# Nanobody variants against a GAF domain-containing protein

The nanobody covered a patch of its target, a GAF domain-containing protein from Liquorilactobacillus, centred on a short exposed strand. Polar side chains from neighbouring helices and loops bordered the strand, and a nearby stretch of leucine, phenylalanine and proline offered a nonpolar surface.

Target sequence: MGENNLLLKQLRSLTQGETNLTANLANISAFLYDQLPDLSWSGFYLFDSAEQMLILGPFQGKPACTRIGIGKGVCGQAFQTKQTLIVENVHLFPGHIACDTATNAEIVVPLISSQGASIGVLDLDSRKFGRFKAKDQQFFEQVAQIVENCWN

Starting nanobody: QVQLQESGGGLVQAGGSLRLSCAASGYTVRPYLTGWYRQAPGKEREFVAAIWSDGSTEYADSVKGRFTISRDNAKNTVYLQMNSLKPEDTAVYYCAALLGRSGVLRFYWGQGTQVTVSS

The predicted pose of the binder on its target:
């Protein structure tokens, strides 16, 4: 587990001292995309309370859907349930929103404020079926905590 | 340990009916989704029907109007009523449930039951 611990230390260092959320989310998305194998997309969807939707935030990868409804697709379900959602094969997920038709696996981690409010989601896609496992859950949930610490 | 056991498969003539059952054990909360999937020889596994925790249902276009998914919460069992069966429905049918364990939602799969529709 030493490699994941090193990546987390690097990510904390990358965000240390920066107070702008957009800048931190952009760097986090880029860091994950650059450092982890077999990712086709790395980024965020942020909850907009006025629209009651998840809106596309900073990311790396191909262009994506700009808006996702609460409870819709993998991201909308993870947001609504406040639970990490691992999908080994997105084509078997009823109601999957196919922003990139080449996506085969996905993990979505909900972002929760210190007060319990849903902020949005961290979303990782892969073209490799079954890419995300329990070890990845632990790692990306720790990344989510770093993101949550960047939130005002 | 989560276990899903399919039953009710078999051989049936075209136009006939079968009812599949998926009995679940090893968890105490209702799945967010329980569904049926199928895999014909030489083909990819595909979605057939699902029932969400709120009772809403979804069907693949190829089975709409012929198949009905239902749930008996007391028996922790989900059913697939298959009517007007066609040879194209021949496949191994799998039950799957989307449920949370240790803070993560993921699919759990049964071992499958064979359905063969003869012309």
């Amino acid at each position: 587990m030493g490699e994941n611990n090193l990546l987390l230390k690097q990510l904390r260092s990358l965000t240390q001292g920066e107070t702008n959320l957009t800048a931190n989310l952009a760097n986090i998305s880029a860091f994950l995309y650059d450092q982890l194998p077999d990712l086709s997309w790395s980024g965020f969807y942020l909850f907009d309370s006025a629209e009651q939707m998840l809106i596309l935030g900073p990311f790396q990868g191909k262009p994506a859907c700009t808006r996702i409804g609460i409870g819709k697709g993998v991201c909308g379900q993870a947001f609504q349930t406040k639970q990490t959602l691992i999908v080994e094969n997105v084509h078997l997920f009823p109601g999957h929103i196919a922003c990139d038709t080449a996506t085969n696996a996905e993990i979505v981690v909900p972002l929760i404020s210190s007060q319990g409010a849903s902020i949005g989601v961290l979303d990782l896609d892969s073209r490799k079926f079954g890419r995300f496992k329990a070890k990845d859950q632990q790692f990306f949930e720790q990344v989510a905590q770093i993101v949550e610490n960047c939130w005002n | 340990q989560v276990q899903l056991q399919e039953s009710g498969g078999g051989l049936v003539q075209a136009g006939g009916s079968l009812r599949l059952s998926c009995a679940a054990s090893g968890y105490t909360v209702r799945p967010y989704l329980t569904g049926w999937y199928r895999q014909a020889p030489g083909k990819e596994r595909e979605f057939v029907a699902a029932i969400w925790s709120d009772g809403s249902t979804e069907y693949a276009d190829s089975v709409k109007g012929r198949f009905t998914i239902s749930r008996d919460n007391a028996k922790n069992t989900v059913y697939l009523q298959m009517n007007s069966l066609k040879p194209e429905d021949t496949a191994v049918y799998y039950c799957a449930a989307l449920l949370g364990r240790s803070g993560v939602l993921r699919f759990y799969w049964g071992q499958g039951t064979q359905v063969t529709v003869s012309s």

Every structure and binding outcome here was predicted, not measured. Residues are numbered sequentially along each chain, not by an antibody scheme.

In the starting model, the backbone of Leu105 in the binder's CDR3 loop hydrogen-bonded to the backbone of target Thr84 and Ile86, along the strand. Binder Leu33, Phe47, Ala50, Trp52 and Glu58 gathered around target Pro94, while binder Tyr37 and Trp109 met target Leu92. This nanobody served as the first lead, and each design was built on and compared with the current lead.

## 1. E58D and F107W

The design carrying E58D and F107W was predicted to be a far worse binder. In the lead, Glu58 of CDR2 lay against target Pro94, and Phe107 of CDR3 against target Phe93. The variant had no reliable pose, so its contacts could not be read. The shorter acid may have lost reach, or the larger ring may have fitted poorly, but the two effects were not separated. Neither swap was kept.

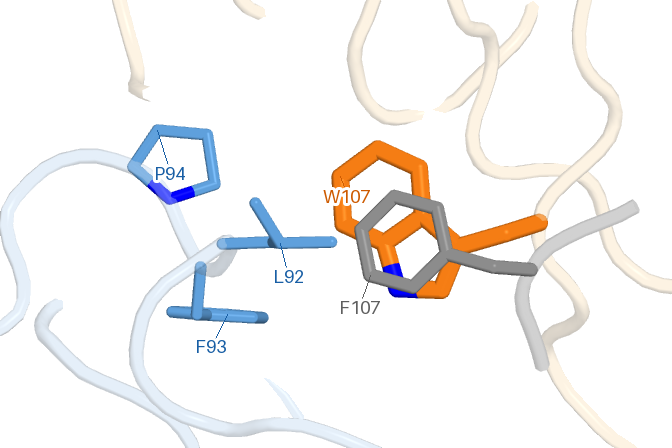
F107W beside target Leu92, Phe93 and Pro94, with the old side chain in gray, the new one in orange and target residues in blue. Here and below, any dashes link polar atoms that lie close in one sampled model; the discussion ignores those that don't recur across predictions.

## 2. A50F

When A50F was modelled, the complex was strongly destabilized. Ala50 of CDR2 had rested its methyl group on target Pro94, and with phenylalanine there the binder could not be placed with confidence. Several binder side chains already surrounded that proline, so an added ring probably had too little room. Alanine stayed.

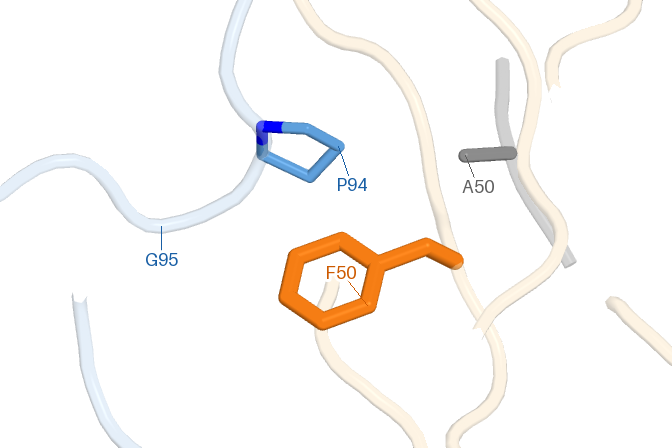
A50F with target Pro94 and Gly95.

## 3. V104H

Predicted binding deteriorated sharply after V104H. Val104 of CDR3 had sat among target Thr84, Ile86 and Gln137, and the histidine variant gave no dependable pose. A larger, more polar ring may have been hard to accommodate between the strand and the adjacent helix. The starting nanobody remained the lead.

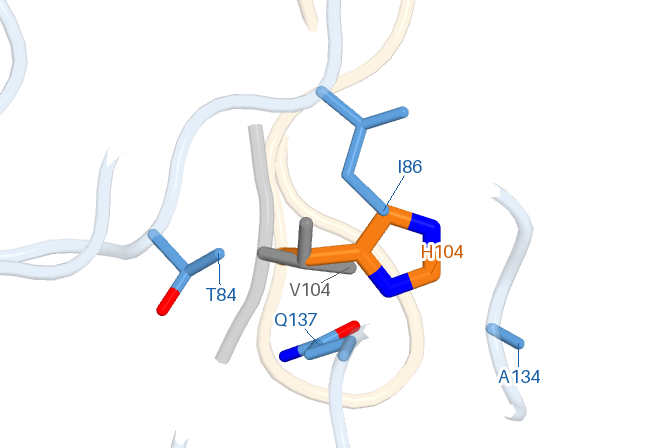
V104H with target Thr84, Ile86, Ala134 and Gln137.

## 4. G100S

For G100S, the computed verdict was a gain. Gly100 of CDR3 had only grazed target Gln83, whereas serine formed a hydrogen bond to it. A small hydroxyl-bearing residue suits the amide of a glutamine, and the added bond plausibly explained the improvement. This design became the current lead.

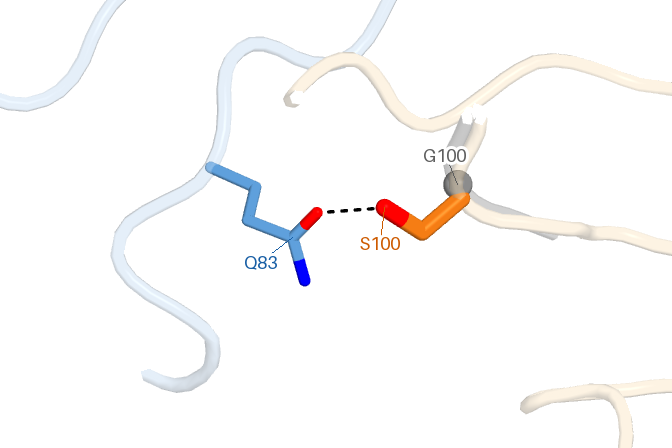
G100S next to target Gln83.

## 5. L105R

The L105R variant showed a large loss in predicted binding relative to the current lead. Besides pairing with the strand, binder Leu105 had laid its side chain against target Thr81, Gln83 and Leu85. No trustworthy pose emerged with arginine, whose long, positively charged side chain may not have fitted there while the backbone stayed paired. The swap was dropped.

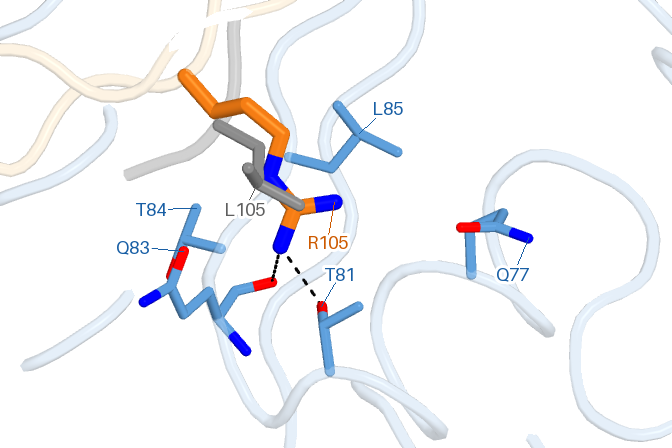
L105R with target Gln77, Thr81, Gln83, Thr84 and Leu85.

## 6. L105D

L105D gave what was expected to be a better binder. Asp105 kept the backbone bonds to target Thr84 and Ile86 and the contact with Leu85, and it hydrogen-bonded to Thr81 and Gln83 where leucine had only packed. Elsewhere, a backbone hydrogen bond between binder Ser102 and target Gln137 disappeared. A short carboxylate can accept bonds from both a hydroxyl and an amide, which apparently outweighed that loss. Asp105 joined Ser100 in the current lead.

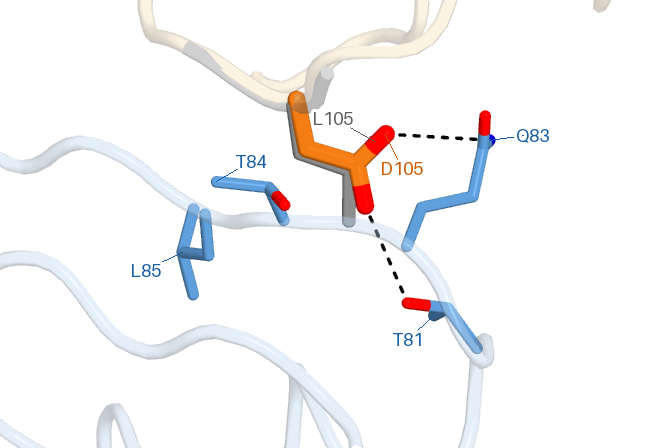
L105D with target Thr81, Gln83, Thr84 and Leu85.

## 7. L33V, G103T, V104N and F107W

Modelled together, L33V, G103T, V104N and F107W left the complex much less stable. In the lead, binder Leu33 had touched target Pro94, and binder Phe107 target Phe93. Binder Val104 had nestled against the strand, with Gly103 skimming the surface beside it. The new pose was too uncertain to interpret, and no single swap could be blamed. All four were set aside.

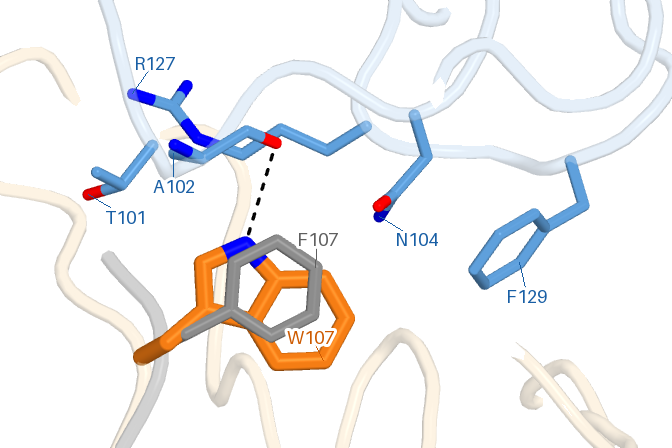
F107W with target Thr101, Ala102, Asn104, Arg127 and Phe129, the old binder overlaid on the new pose.

## 8. V104A

After V104A, computed binding weakened. Valine had reached target Thr84, Ile86 and Gln137, but alanine touched only Thr84. Binder Ser100 and Asp105 also lost their hydrogen bonds to target Gln83, and binder Arg45 lost contact with target Leu92. In exchange, Asp105 packed against Gln83, and binder Arg106 bonded to target Gln137. The smaller side chain seemed to let this version of CDR3 settle less favorably, and the lead kept valine.

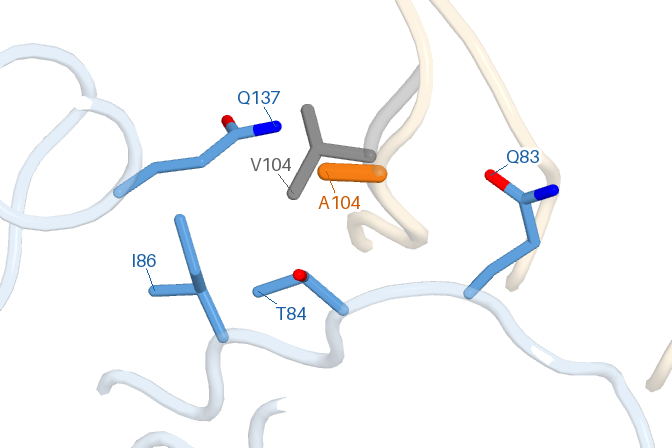
V104A with target Gln83, Thr84, Ile86 and Gln137.

## 9. Y32E

The prediction for Y32E was a heavy loss. Tyr32 of CDR1 had leaned on target Thr81 and hydrogen-bonded to Gln83, and the glutamate variant found no convincing pose. Binder Asp105 engaged those same target residues, so one possible cause was repulsion between two nearby carboxylates, compounded by the loss of the tyrosine's bond. The lead was unchanged.

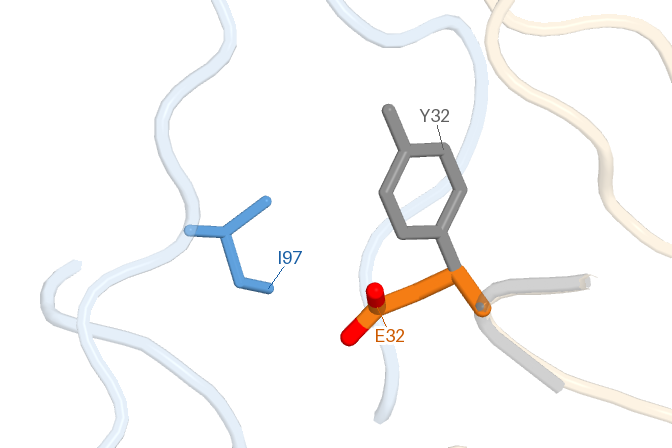
Y32E with target Ile97, the old binder overlaid on the new pose.

## 10. G103L

The G103L variant fell far below the current lead in modelled binding. Gly103 of CDR3 had made only glancing contact with target Gln83, Thr84, Gln137 and Glu141. With leucine, the binder's placement became uncertain. The loop may have needed glycine's backbone freedom, or lacked space for a bulky side chain. Glycine was retained.

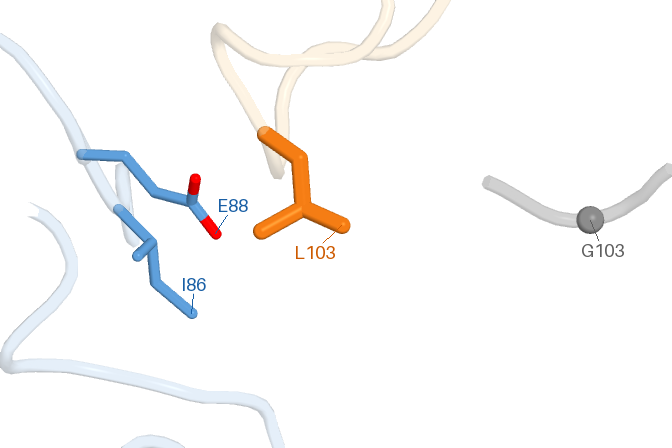
G103L with target Ile86 and Glu88, the old binder overlaid on the new pose.

## 11. Y32F, L98F, S100R and V104L

Combining Y32F, L98F, S100R and V104L produced a much poorer predicted binder. The swaps removed the hydroxyls of binder Tyr32 and Ser100, both residues that had bonded to target Gln83. They also enlarged binder Leu98, which lay on target Gln77 and Leu85, and binder Val104 beside the strand. Lost bonds and crowding were both plausible, but there was no reliable pose to distinguish them. None of the swaps went forward.

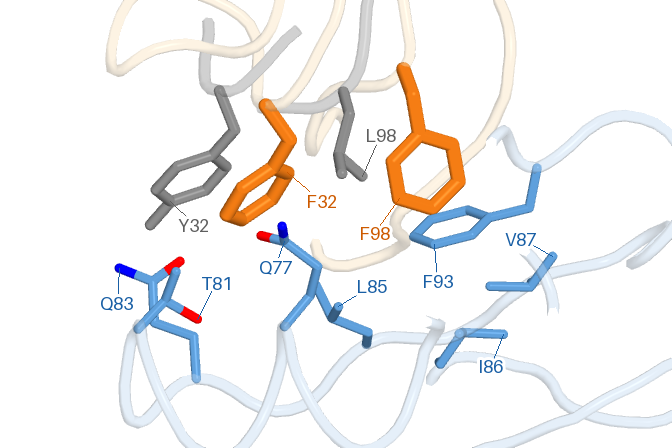
Y32F and L98F with target residues including Gln77, Thr81, Gln83, Leu85 and Phe93.

## 12. L98R

With L98R, the modelled complex was severely destabilized. Leu98 of CDR3 had covered target Gln77 and Leu85, and the arginine variant could not be positioned reliably. Replacing a leucine-to-leucine contact with a long, charged side chain probably suited this nonpolar spot badly. The lead kept Leu98.

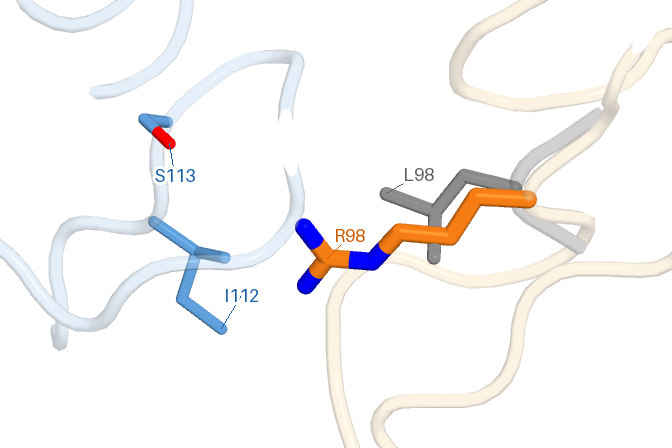
L98R with target Ile112 and Ser113, the old binder overlaid on the new pose.

## 13. V29S, S102G, V104A and D105L

Predicted binding improved after V29S, S102G, V104A and D105L. Binder position 29 in CDR1 had no steady target contact before or after. Gly102 made a backbone hydrogen bond to target Gln137, which Ser102 had only brushed. The restored Leu105 traded aspartate's bonds to target Thr81 and Gln83 for packing and preserved the strand pairing. Binder Ala104 now reached target Thr84, Ile86 and Gln137, as valine had.

Alone, V104A had ranked worse, and leucine had trailed aspartate at position 105, so these residues seemed to depend on their neighbours. Glycine may have helped the loop seat itself, though no swap was isolated here. All four entered the current lead.

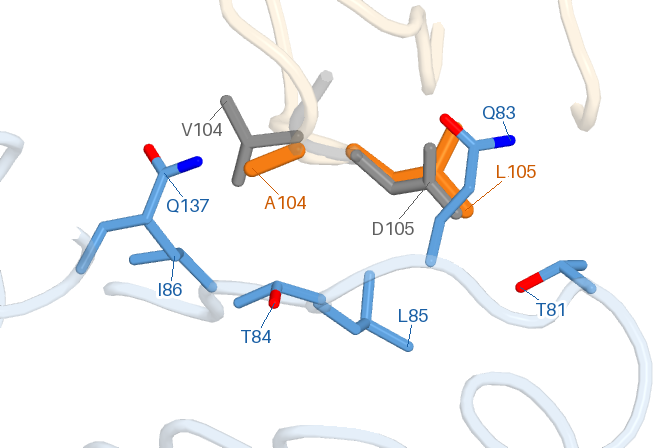
D105L and V104A with target Thr81, Gln83, Thr84, Leu85, Ile86 and Gln137.

## 14. Y32E and G102N

For Y32E with G102N, the computed result was a gain. Binder Glu32 lay against target Thr81 as tyrosine had, and Asn102 kept the backbone bond to target Gln137, so the contacts did not explain the improvement.

The setting differed from that of design 9, however. Binder position 105 now held a neutral leucine, and Tyr32 had already lost its bond to target Gln83. Either difference could have made glutamate easier to accept. Both swaps were carried forward, with their separate contributions unknown.

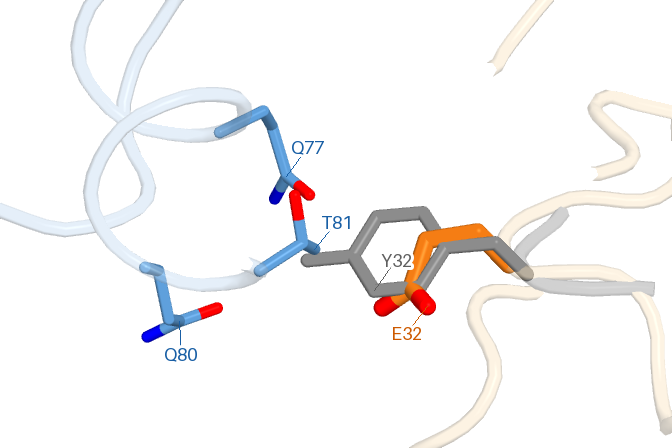
Y32E with target Gln77, Gln80 and Thr81.

## 15. A50M

Against the current lead, A50M brought a large loss in predicted binding. Met50 still touched target Pro94, but binder Trp52 lost its contacts with Phe93 and Pro94. New contacts from binder Arg45 to target Leu92 and from binder Phe107 to Pro94 did not compensate. The longer side chain probably displaced the tryptophan from the target loop, in keeping with the crowding suspected for A50F. The swap was not kept.

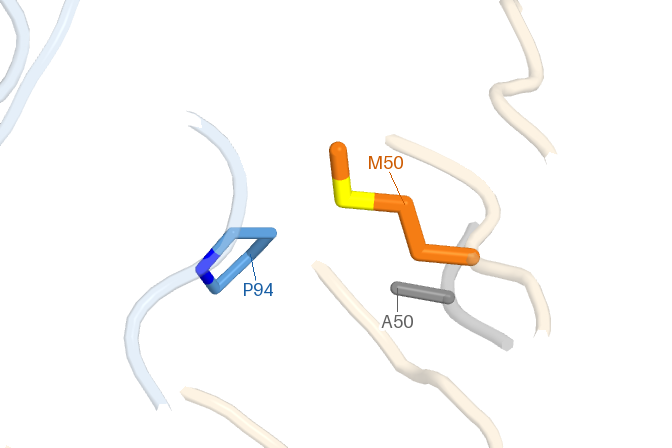
A50M beside target Pro94.

## 16. A104N

A104N was expected to make a far weaker binder. Asn104 still touched target Thr84 and Gln137 and added a hydrogen bond to Gln137, but it gave up alanine's contact with Ile86. Binder Asn102 lost its backbone bond to Gln137, while binder Glu58 gained a bond to the backbone of target Gly95. The new amide seemed to compete for a partner that was already engaged, at the cost of nonpolar packing. Alanine stayed.

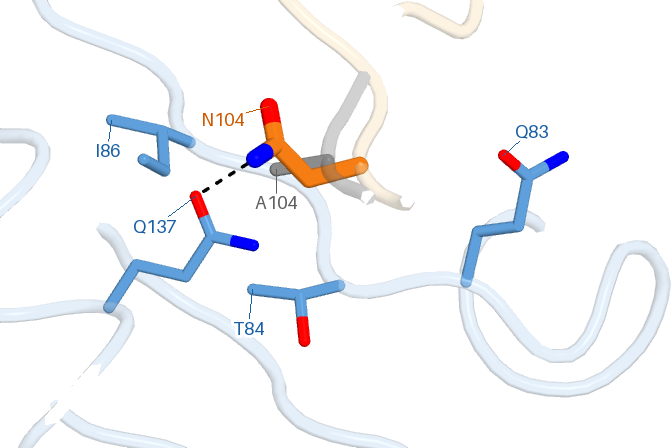
A104N with target Gln83, Thr84, Ile86 and Gln137.

## The best design and what the target wants

Design 14 was the best overall, with a confidently modelled interface and far better predicted binding than the start. It differed from the starting nanobody by V29S, Y32E, G100S, S102N and V104A.

Final nanobody: QVQLQESGGGLVQAGGSLRLSCAASGYTSRPELTGWYRQAPGKEREFVAAIWSDGSTEYADSVKGRFTISRDNAKNTVYLQMNSLKPEDTAVYYCAALLSRNGALRFYWGQGTQVTVSS

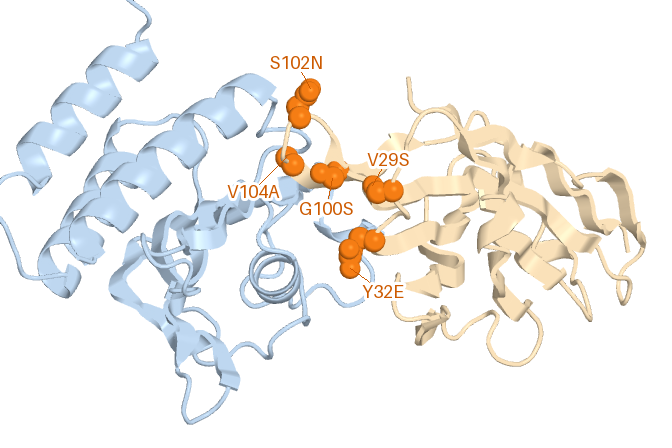
The whole final complex, with the target in pale blue, the binder in pale orange and the side chains that differ from the start as orange spheres.

The predictions favored a CDR3 whose backbone paired with target Thr84 and Ile86 through binder position 105. That position accepted leucine for packing or aspartate for hydrogen bonding, but not arginine. Next to it, they favored glycine at 103 and a small nonpolar residue at 104, valine or alanine depending on the rest of the loop, over histidine or asparagine. Binder Leu98 supplied nonpolar cover for target Leu85. At the polar rim, binder Ser100 bonded to target Gln83, while binder residue 102 and Arg106 bonded to target Gln137.

Over target Leu92, Phe93 and Pro94, the favored surface was nonpolar and largely aromatic, built from binder Leu33, Tyr37, Phe47, Trp52, Phe107 and Trp109 with a small alanine at 50. Most of these were never varied alone, so their support came from modelled contacts. The predictions argued against bulk at binder positions 50 and 103, arginine at 98 or 105, polar side chains at 104 and, more tentatively, acids at 32 and 105 together.